The target is a DUF4178 domain-containing protein from Bacteroidota. Its site is a surface of strands and loops where acidic side chains mingle with aromatic ones.

Target sequence: MSNKLEIRPLVGFGDLKFGADQAEVENYLGEPQEIEDLPGEADESDAEVWNYWDEGHTVFFEKDMDNKCTCIETDNDEAILFGKKVFDLNENQIIELMETNGYKEIDSEDEEWGERRISYSDAVMDFYFEEDQLISVSWGVMIDIDNDKADWPK

Starting binder, a helical miniprotein of 92 residues: MNRYEKFKEIFVEVYEELEEEFGVPEEIREFYEELVPEEDPEEYLPEYLELIGLLREFAKGLPPGERREALEILSEVLRFARALHFFAERRR

This is the structural model for those sequences.
């Protein structure tokens, strides 16, 4: 049994996989409350952003990837990562959880707007904290810079 | 429209709502008025992000009911700021 709110690094969210088209996401998560654009920088693809304000999810579809889902962000405190309710964990506990599961390429920064970020490049994940409390998780697929292709999950 | 113009559009909407609903402290309003009408968000992104941080601290200082509402208003521009980092870092 998979949890509908299971964060699956490099793979997806519950039964939903990165690479899903918009119809598949709508079937899985329902209709978004708001749709916005995220313009690309320079020659990068524009993204279409689906906001699920009530559920706390944001889903990104990239136009150059045939509007496939490449990234999800959530602040839903029922989300599960590696069997744990990740929003119940502090920064050190999250670092330990990620390390235990084989992810070790960590970077961190205190952002100018006051949030603290830790990032795992090998998992393509960002965790944002306020005063040692997790407030947001983002994850997605890796993009090969040599050919601008996503490493879609199998 | 480019990503910085979109960012500014979202930020202006958020700022105006916070000012209307709660009233923004004078020093933050002065910073906004010196920065936002005059300076390109691409060139001055760090200053824009600093101003968002000041608004975030202002919102956190509000009474609990107003604090929640103010932080919800800020959430759209904060999600955009987080997305900027994420999209830059996922490439290898």
């Amino acid at each position: 049994m998979s949890n509908k709110l299971e964060i699956r690094p490099l793979v997806g969210f519950g039964d939903l996989k990165f690479g899903a088209d918009q119809a598949e996401v709508e079937n899985y998560l329902g209709e978004p409350q708001e749709i916005e654009d995220l313009p690309g920088e320079a020659d990068e693809s524009d993204a279409e952003v689906w906001n699920y304000w009530d559920e706390g999810h944001t889903v990104f579809f990239e136009k150059d990837m045939d509007n496939k889902c490449t990234c999800i962000e959530t602040d839903n405190d029922e989300a599960i990562l590696f069997g744990k309710k990740v929003f119940d964990l502090n920064e050190n506990q999250i670092i330990e959880l990620m390390e235990t599961n084989g992810y070790k390429e960590i970077d961190s920064e205190d952002e100018e707007w006051g949030e603290r970020r830790i990032s795992y490049s090998d998992a393509v994940m960002d965790f944002y904290f306020e005063e040692d409390q997790l407030i947001s998780v983002s994850w997605g697929v890796m993009i090969d810079i040599d050919n601008d292709k996503a490493d879609w999950p199998k | 429209m480019n990503r910085y113009e979109k960012f500014k559009e979202i930020f202006v909407e958020v700022y105006e709502e916070l000012e209307e609903e709660f009233g923004v402290p004078e020093e933050i309003r002065e910073f906004y008025e010196e920065l936002v009408p005059e300076e390109d968000p691409e060139e001055y992104l760090p200053e824009y992000l600093e101003l968002i941080g000041l608004l975030r601290e202002f919102a956190k200082g509000l009474p609990p009911g107003e604090r929640r509402e103010a932080l919800e208003i800020l959430s759209e521009v904060l999600r955009f700021a987080r997305a900027l980092h994420f999209f830059a870092e996922r490439r290898r």

Every structure and binding change here comes from computation, not measurement. Each variant carries swaps in the binder and is compared with the reference, the best design so far.

Do R79->E and R82->L, both in helix 4, improve recognition of the target? No, predicted recognition worsens greatly, and no reliable pose emerges. R79 lay against target W53 and hydrogen-bonded to T58, while R82 formed salt bridges with target E73 and E115. Stripping positive charge from this acidic surface probably hurts, though neither swap is isolated.

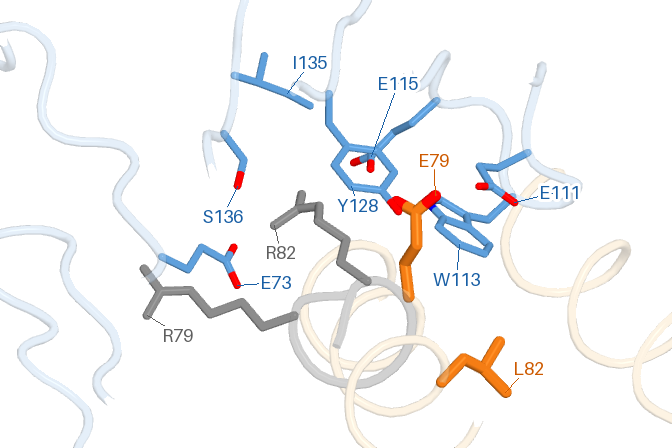
R82->L and R79->E overlaid on the earlier pose near target E73 and E115, with old side chains gray, new ones orange and target residues blue. In every panel, a dashed line is a polar contact in that particular model; the text goes by what most predictions agree on, which may be fewer bonds.

Is pairing F80->M with R90->Y in helix 4 a gain or a loss? A predicted gain, and the new reference. Methionine keeps the phenylalanine's contact with target L38. Tyrosine gives up arginine's links to target E62, T70 and I143, instead resting against S121 and V124 and hydrogen-bonding to D126 and the M125 backbone. That fit may explain the gain, but the swaps share the credit.

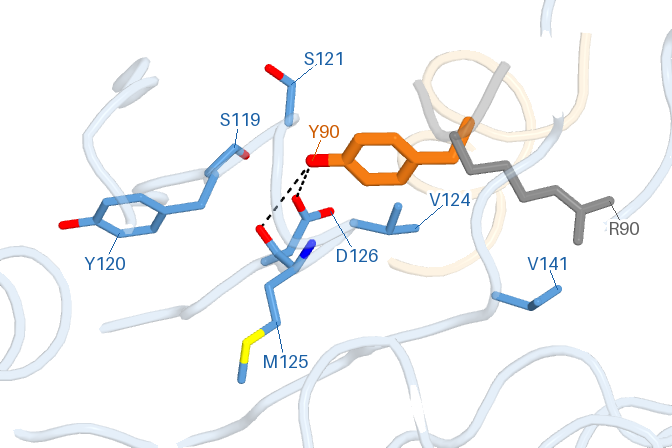
R90->Y beside target S121, V124, M125 and D126.

Should we prioritize R56->Y in helix 3? No, predicted binding falls. Arginine formed a salt bridge with target E130 and a hydrogen bond to the W113 backbone. Tyrosine hydrogen-bonds to E130 but loses both the charge pairing and the backbone link, apparently a poor exchange.

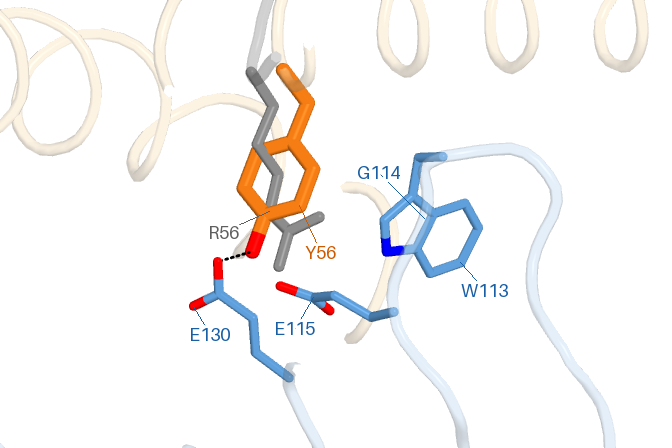
R56->Y near target W113, G114 and E130.

How would you rate R3->P with E89->R? Beneficial, the model says, so both enter the reference. In helix 1, proline trades a salt bridge with target E44 for packing along P39, D43, E44 and S45. In helix 4, E89 had no lasting contact, whereas arginine pairs with target E111 and D126, despite the like charge of nearby R117. Either change could be responsible.

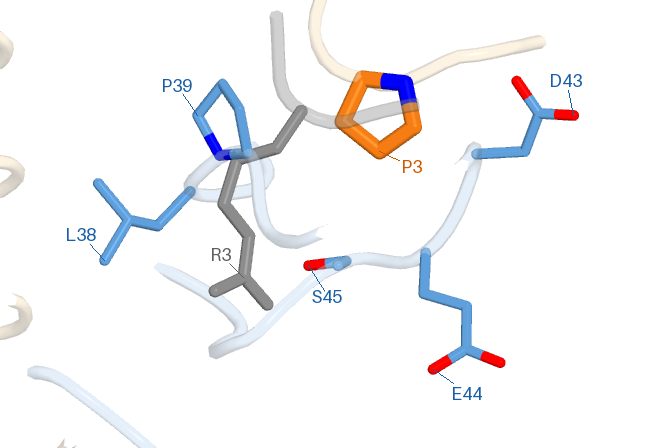
R3->P near target P39, D43, E44 and S45, with the old binder overlaid on the new pose.

Do R56->L and R82->Y improve recognition? No, predicted recognition is far worse. Binder position 56 loses its salt bridges to target E115 and E130, and position 82 those to E73 and E115. Tyrosine packs against target W113, Y128 and I135, but the pose shifts. Packing seems unable to replace charge here.

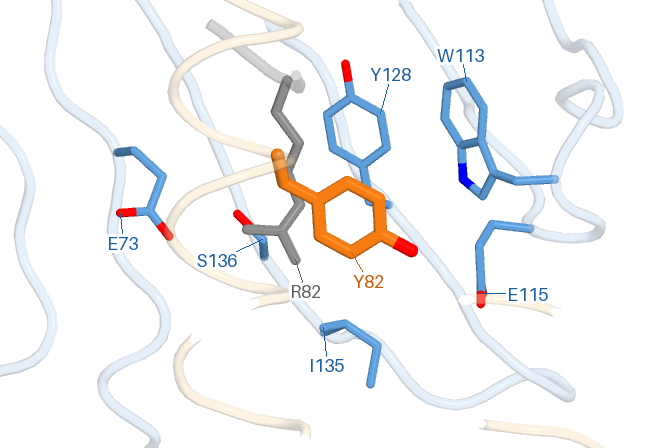
R82->Y among target E73, W113, E115, Y128 and I135.

Is F7->L in helix 1 a gain or a loss? A computed gain, and it joins the reference. Phenylalanine only grazed target P39, and leucine makes no persistent contact, so the contacts do not explain this result.

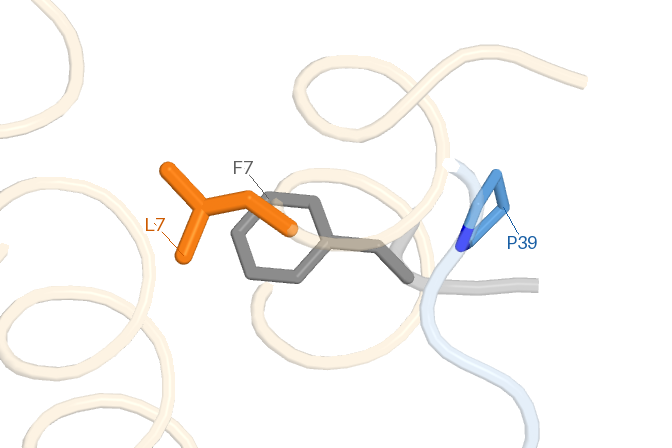
F7->L near target P39.

Should we prioritize H85->S in helix 4? Yes, predicted binding rises, and the reference takes it up. Histidine hydrogen-bonded to target E111 and leaned on W113. Serine keeps the E111 bond and adds one to target Y128. A smaller side chain may simply fit this spot better.

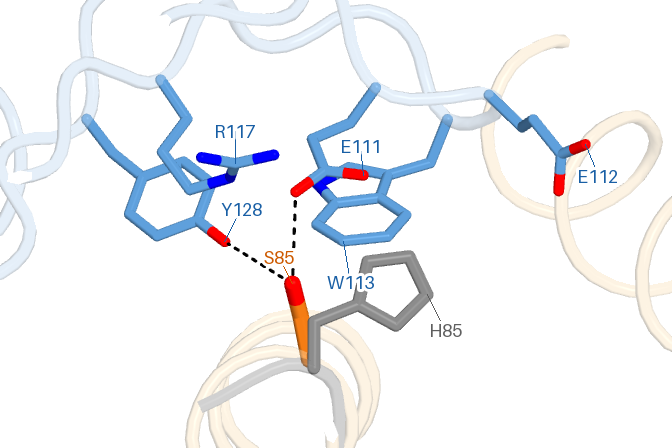
H85->S beside target E111, W113 and Y128.

What do you make of E42->F with R56->K? Neutral in the model, so the reference stays. In a binder loop, E42 sat near the like-charged target E41; phenylalanine finds no stable partner. Lysine keeps the salt bridge to target E130 but loses the one to E115 and the backbone bonds to W113 and G114. Keeping a positive charge at 56 may be what counts.

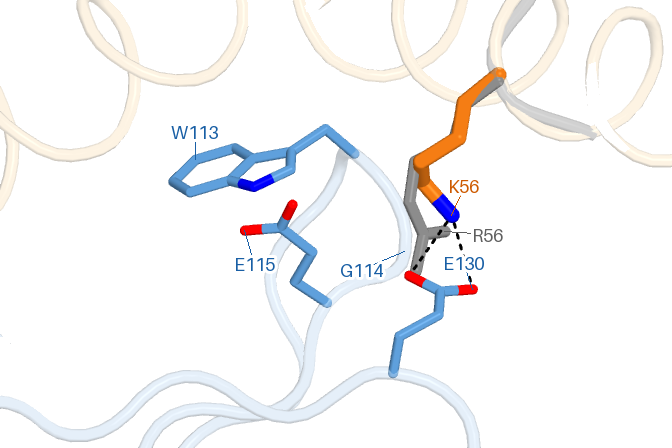
R56->K near target W113, G114, E115 and E130.

Do S85->A and R89->I improve recognition? No, predicted recognition is about the same, and neither is kept. Alanine drops the hydrogen bonds to target E111 and Y128. Isoleucine still touches target R117, shedding the like-charge pairing along with the salt bridges to E111 and D126. These polar links therefore look dispensable, at least in this combination.

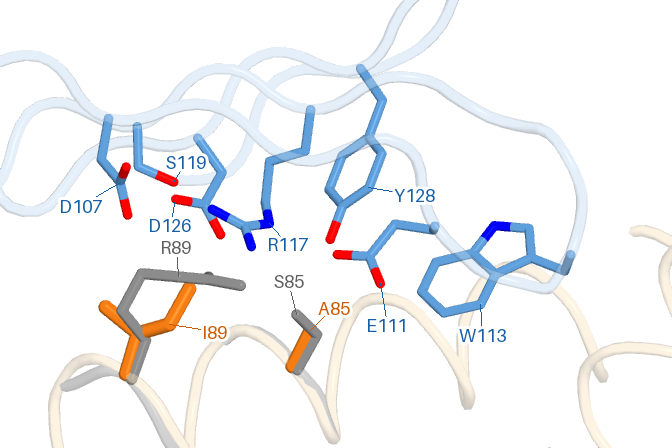
R89->I and S85->A near target E111, R117, D126 and Y128.

Is E76->K in helix 4 a gain or a loss? A wash, by prediction, and we keep the reference. Glutamate sat close to target E34 and E36. Lysine removes that apparent repulsion and still touches target W53, but forms no salt bridge.

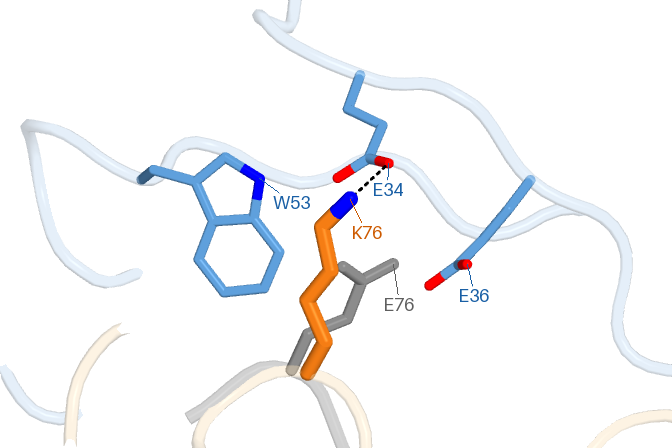
E76->K beside target E34, E36 and W53.

Should we prioritize E76->R? There is no particular reason to; predicted binding hardly moves, and the reference stands. Arginine does form salt bridges with target E34 and E36 while keeping the W53 contact. Perhaps water competes for these charges, leaving little net benefit.

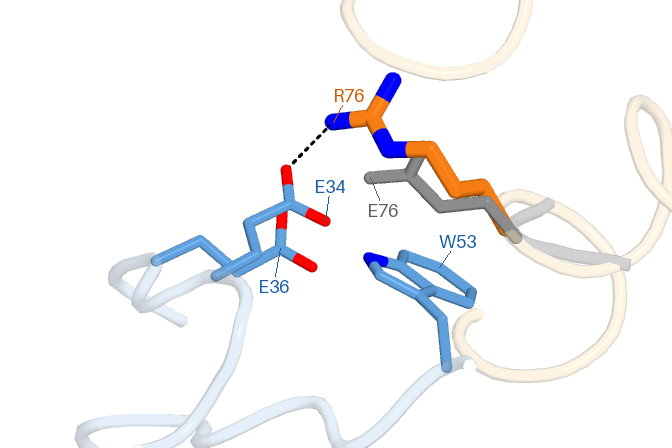
E76->R beside target E34, E36 and W53.

How would you rate A81->P with R92->H? Very harmful, according to the model. Proline touches target W113 as alanine did, but it lacks a backbone amide hydrogen and may distort helix 4; binder S85 loses its bonds to target E111 and Y128. At the binder's end, R92 only brushed the target, while histidine contacts M142 and bonds backbone to backbone with I143. Proline is the likelier culprit, though it is not tested alone.

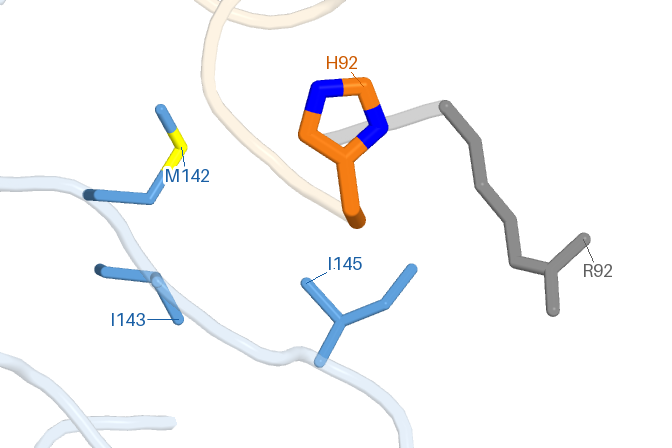
R92->H near target M142, I143 and I145, with the old binder overlaid on the new pose.

Does R79->K improve recognition? No, predicted recognition is essentially unaffected, and arginine stays. Lysine keeps the packing on target W53 and the hydrogen bond to T58, while losing the D75 salt bridge and the backbone bonds to G56 and H57. The shared length and charge appear sufficient.

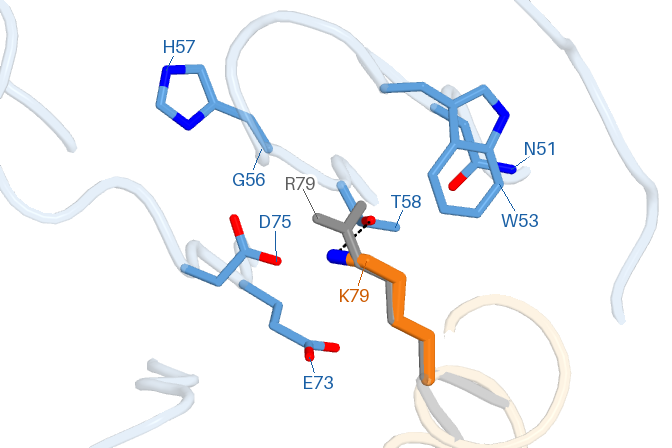
R79->K near target W53, G56, H57, T58 and D75.

Is L78->I in helix 4 a gain or a loss? Neither, in the prediction, so the reference is unchanged. Both side chains rest on target W113, which seems to accept either branched hydrophobic shape.

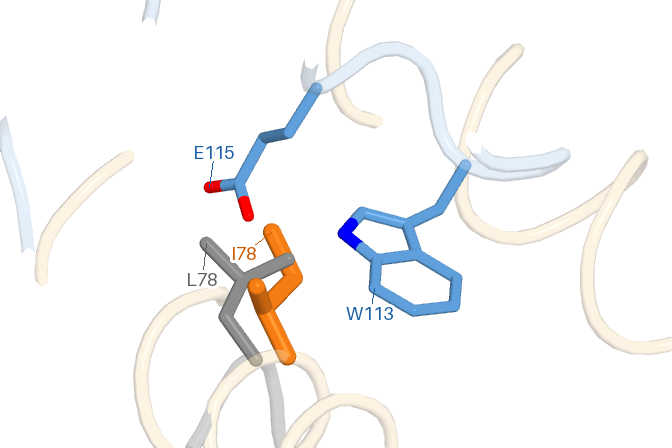
L78->I beside target W113 and E115.

Should we prioritize K6->A with S85->L? No, predicted binding falls sharply. In helix 1, alanine touches target P39 as lysine did. Leucine meets target W113 but loses the hydrogen bonds to E111 and Y128. Since the variant with alanine at 85 lost those too without harm, bulk is the more plausible problem, though K6->A may contribute.

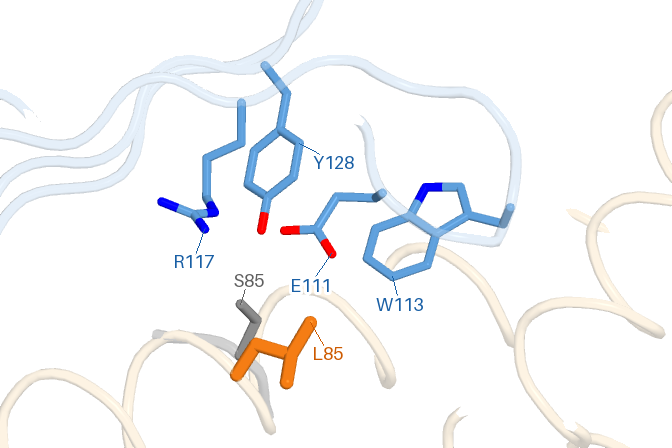
S85->L among target E111, W113, R117 and Y128.

The best design carries R3->P, F7->L, F80->M, H85->S, E89->R and R90->Y, and is predicted to bind far better than the start.

Final sequence: MNPYEKLKEIFVEVYEELEEEFGVPEEIREFYEELVPEEDPEEYLPEYLELIGLLREFAKGLPPGERREALEILSEVLRMARALSFFARYRR

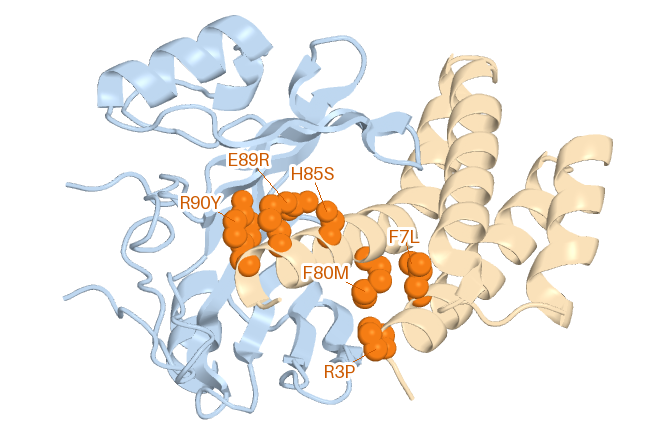
The final complex, with the target pale blue, the binder pale orange and side chains changed from the start as orange spheres.

So what does this target want? The predictions favor an interface carried by binder helix 4, supported by helix 3. They favor positive side chains at binder 56, facing target E115 and E130; at 79, by target W53 and T58; and at 82, between target E73 and E115. Binder 85 does best small, and tyrosine at 90 appears to suit the target's V124 to D126 stretch.

The modelled hydrophobic contacts come from binder L49, L78 and A81 on target W113, M80 and F87 on target L38, and A83 and F86 on target F60 and V124, respectively, though most were never varied alone. Binder P3 and L7 belong to improved variants, as does R89, whose salt bridges seem optional. Reversing the charge at 76 brings no predicted gain. The predictions argue against removing positive charge at 56, 79 or 82, against bulk at 85 and against proline within helix 4, bearing in mind that most of these warnings rest on paired swaps.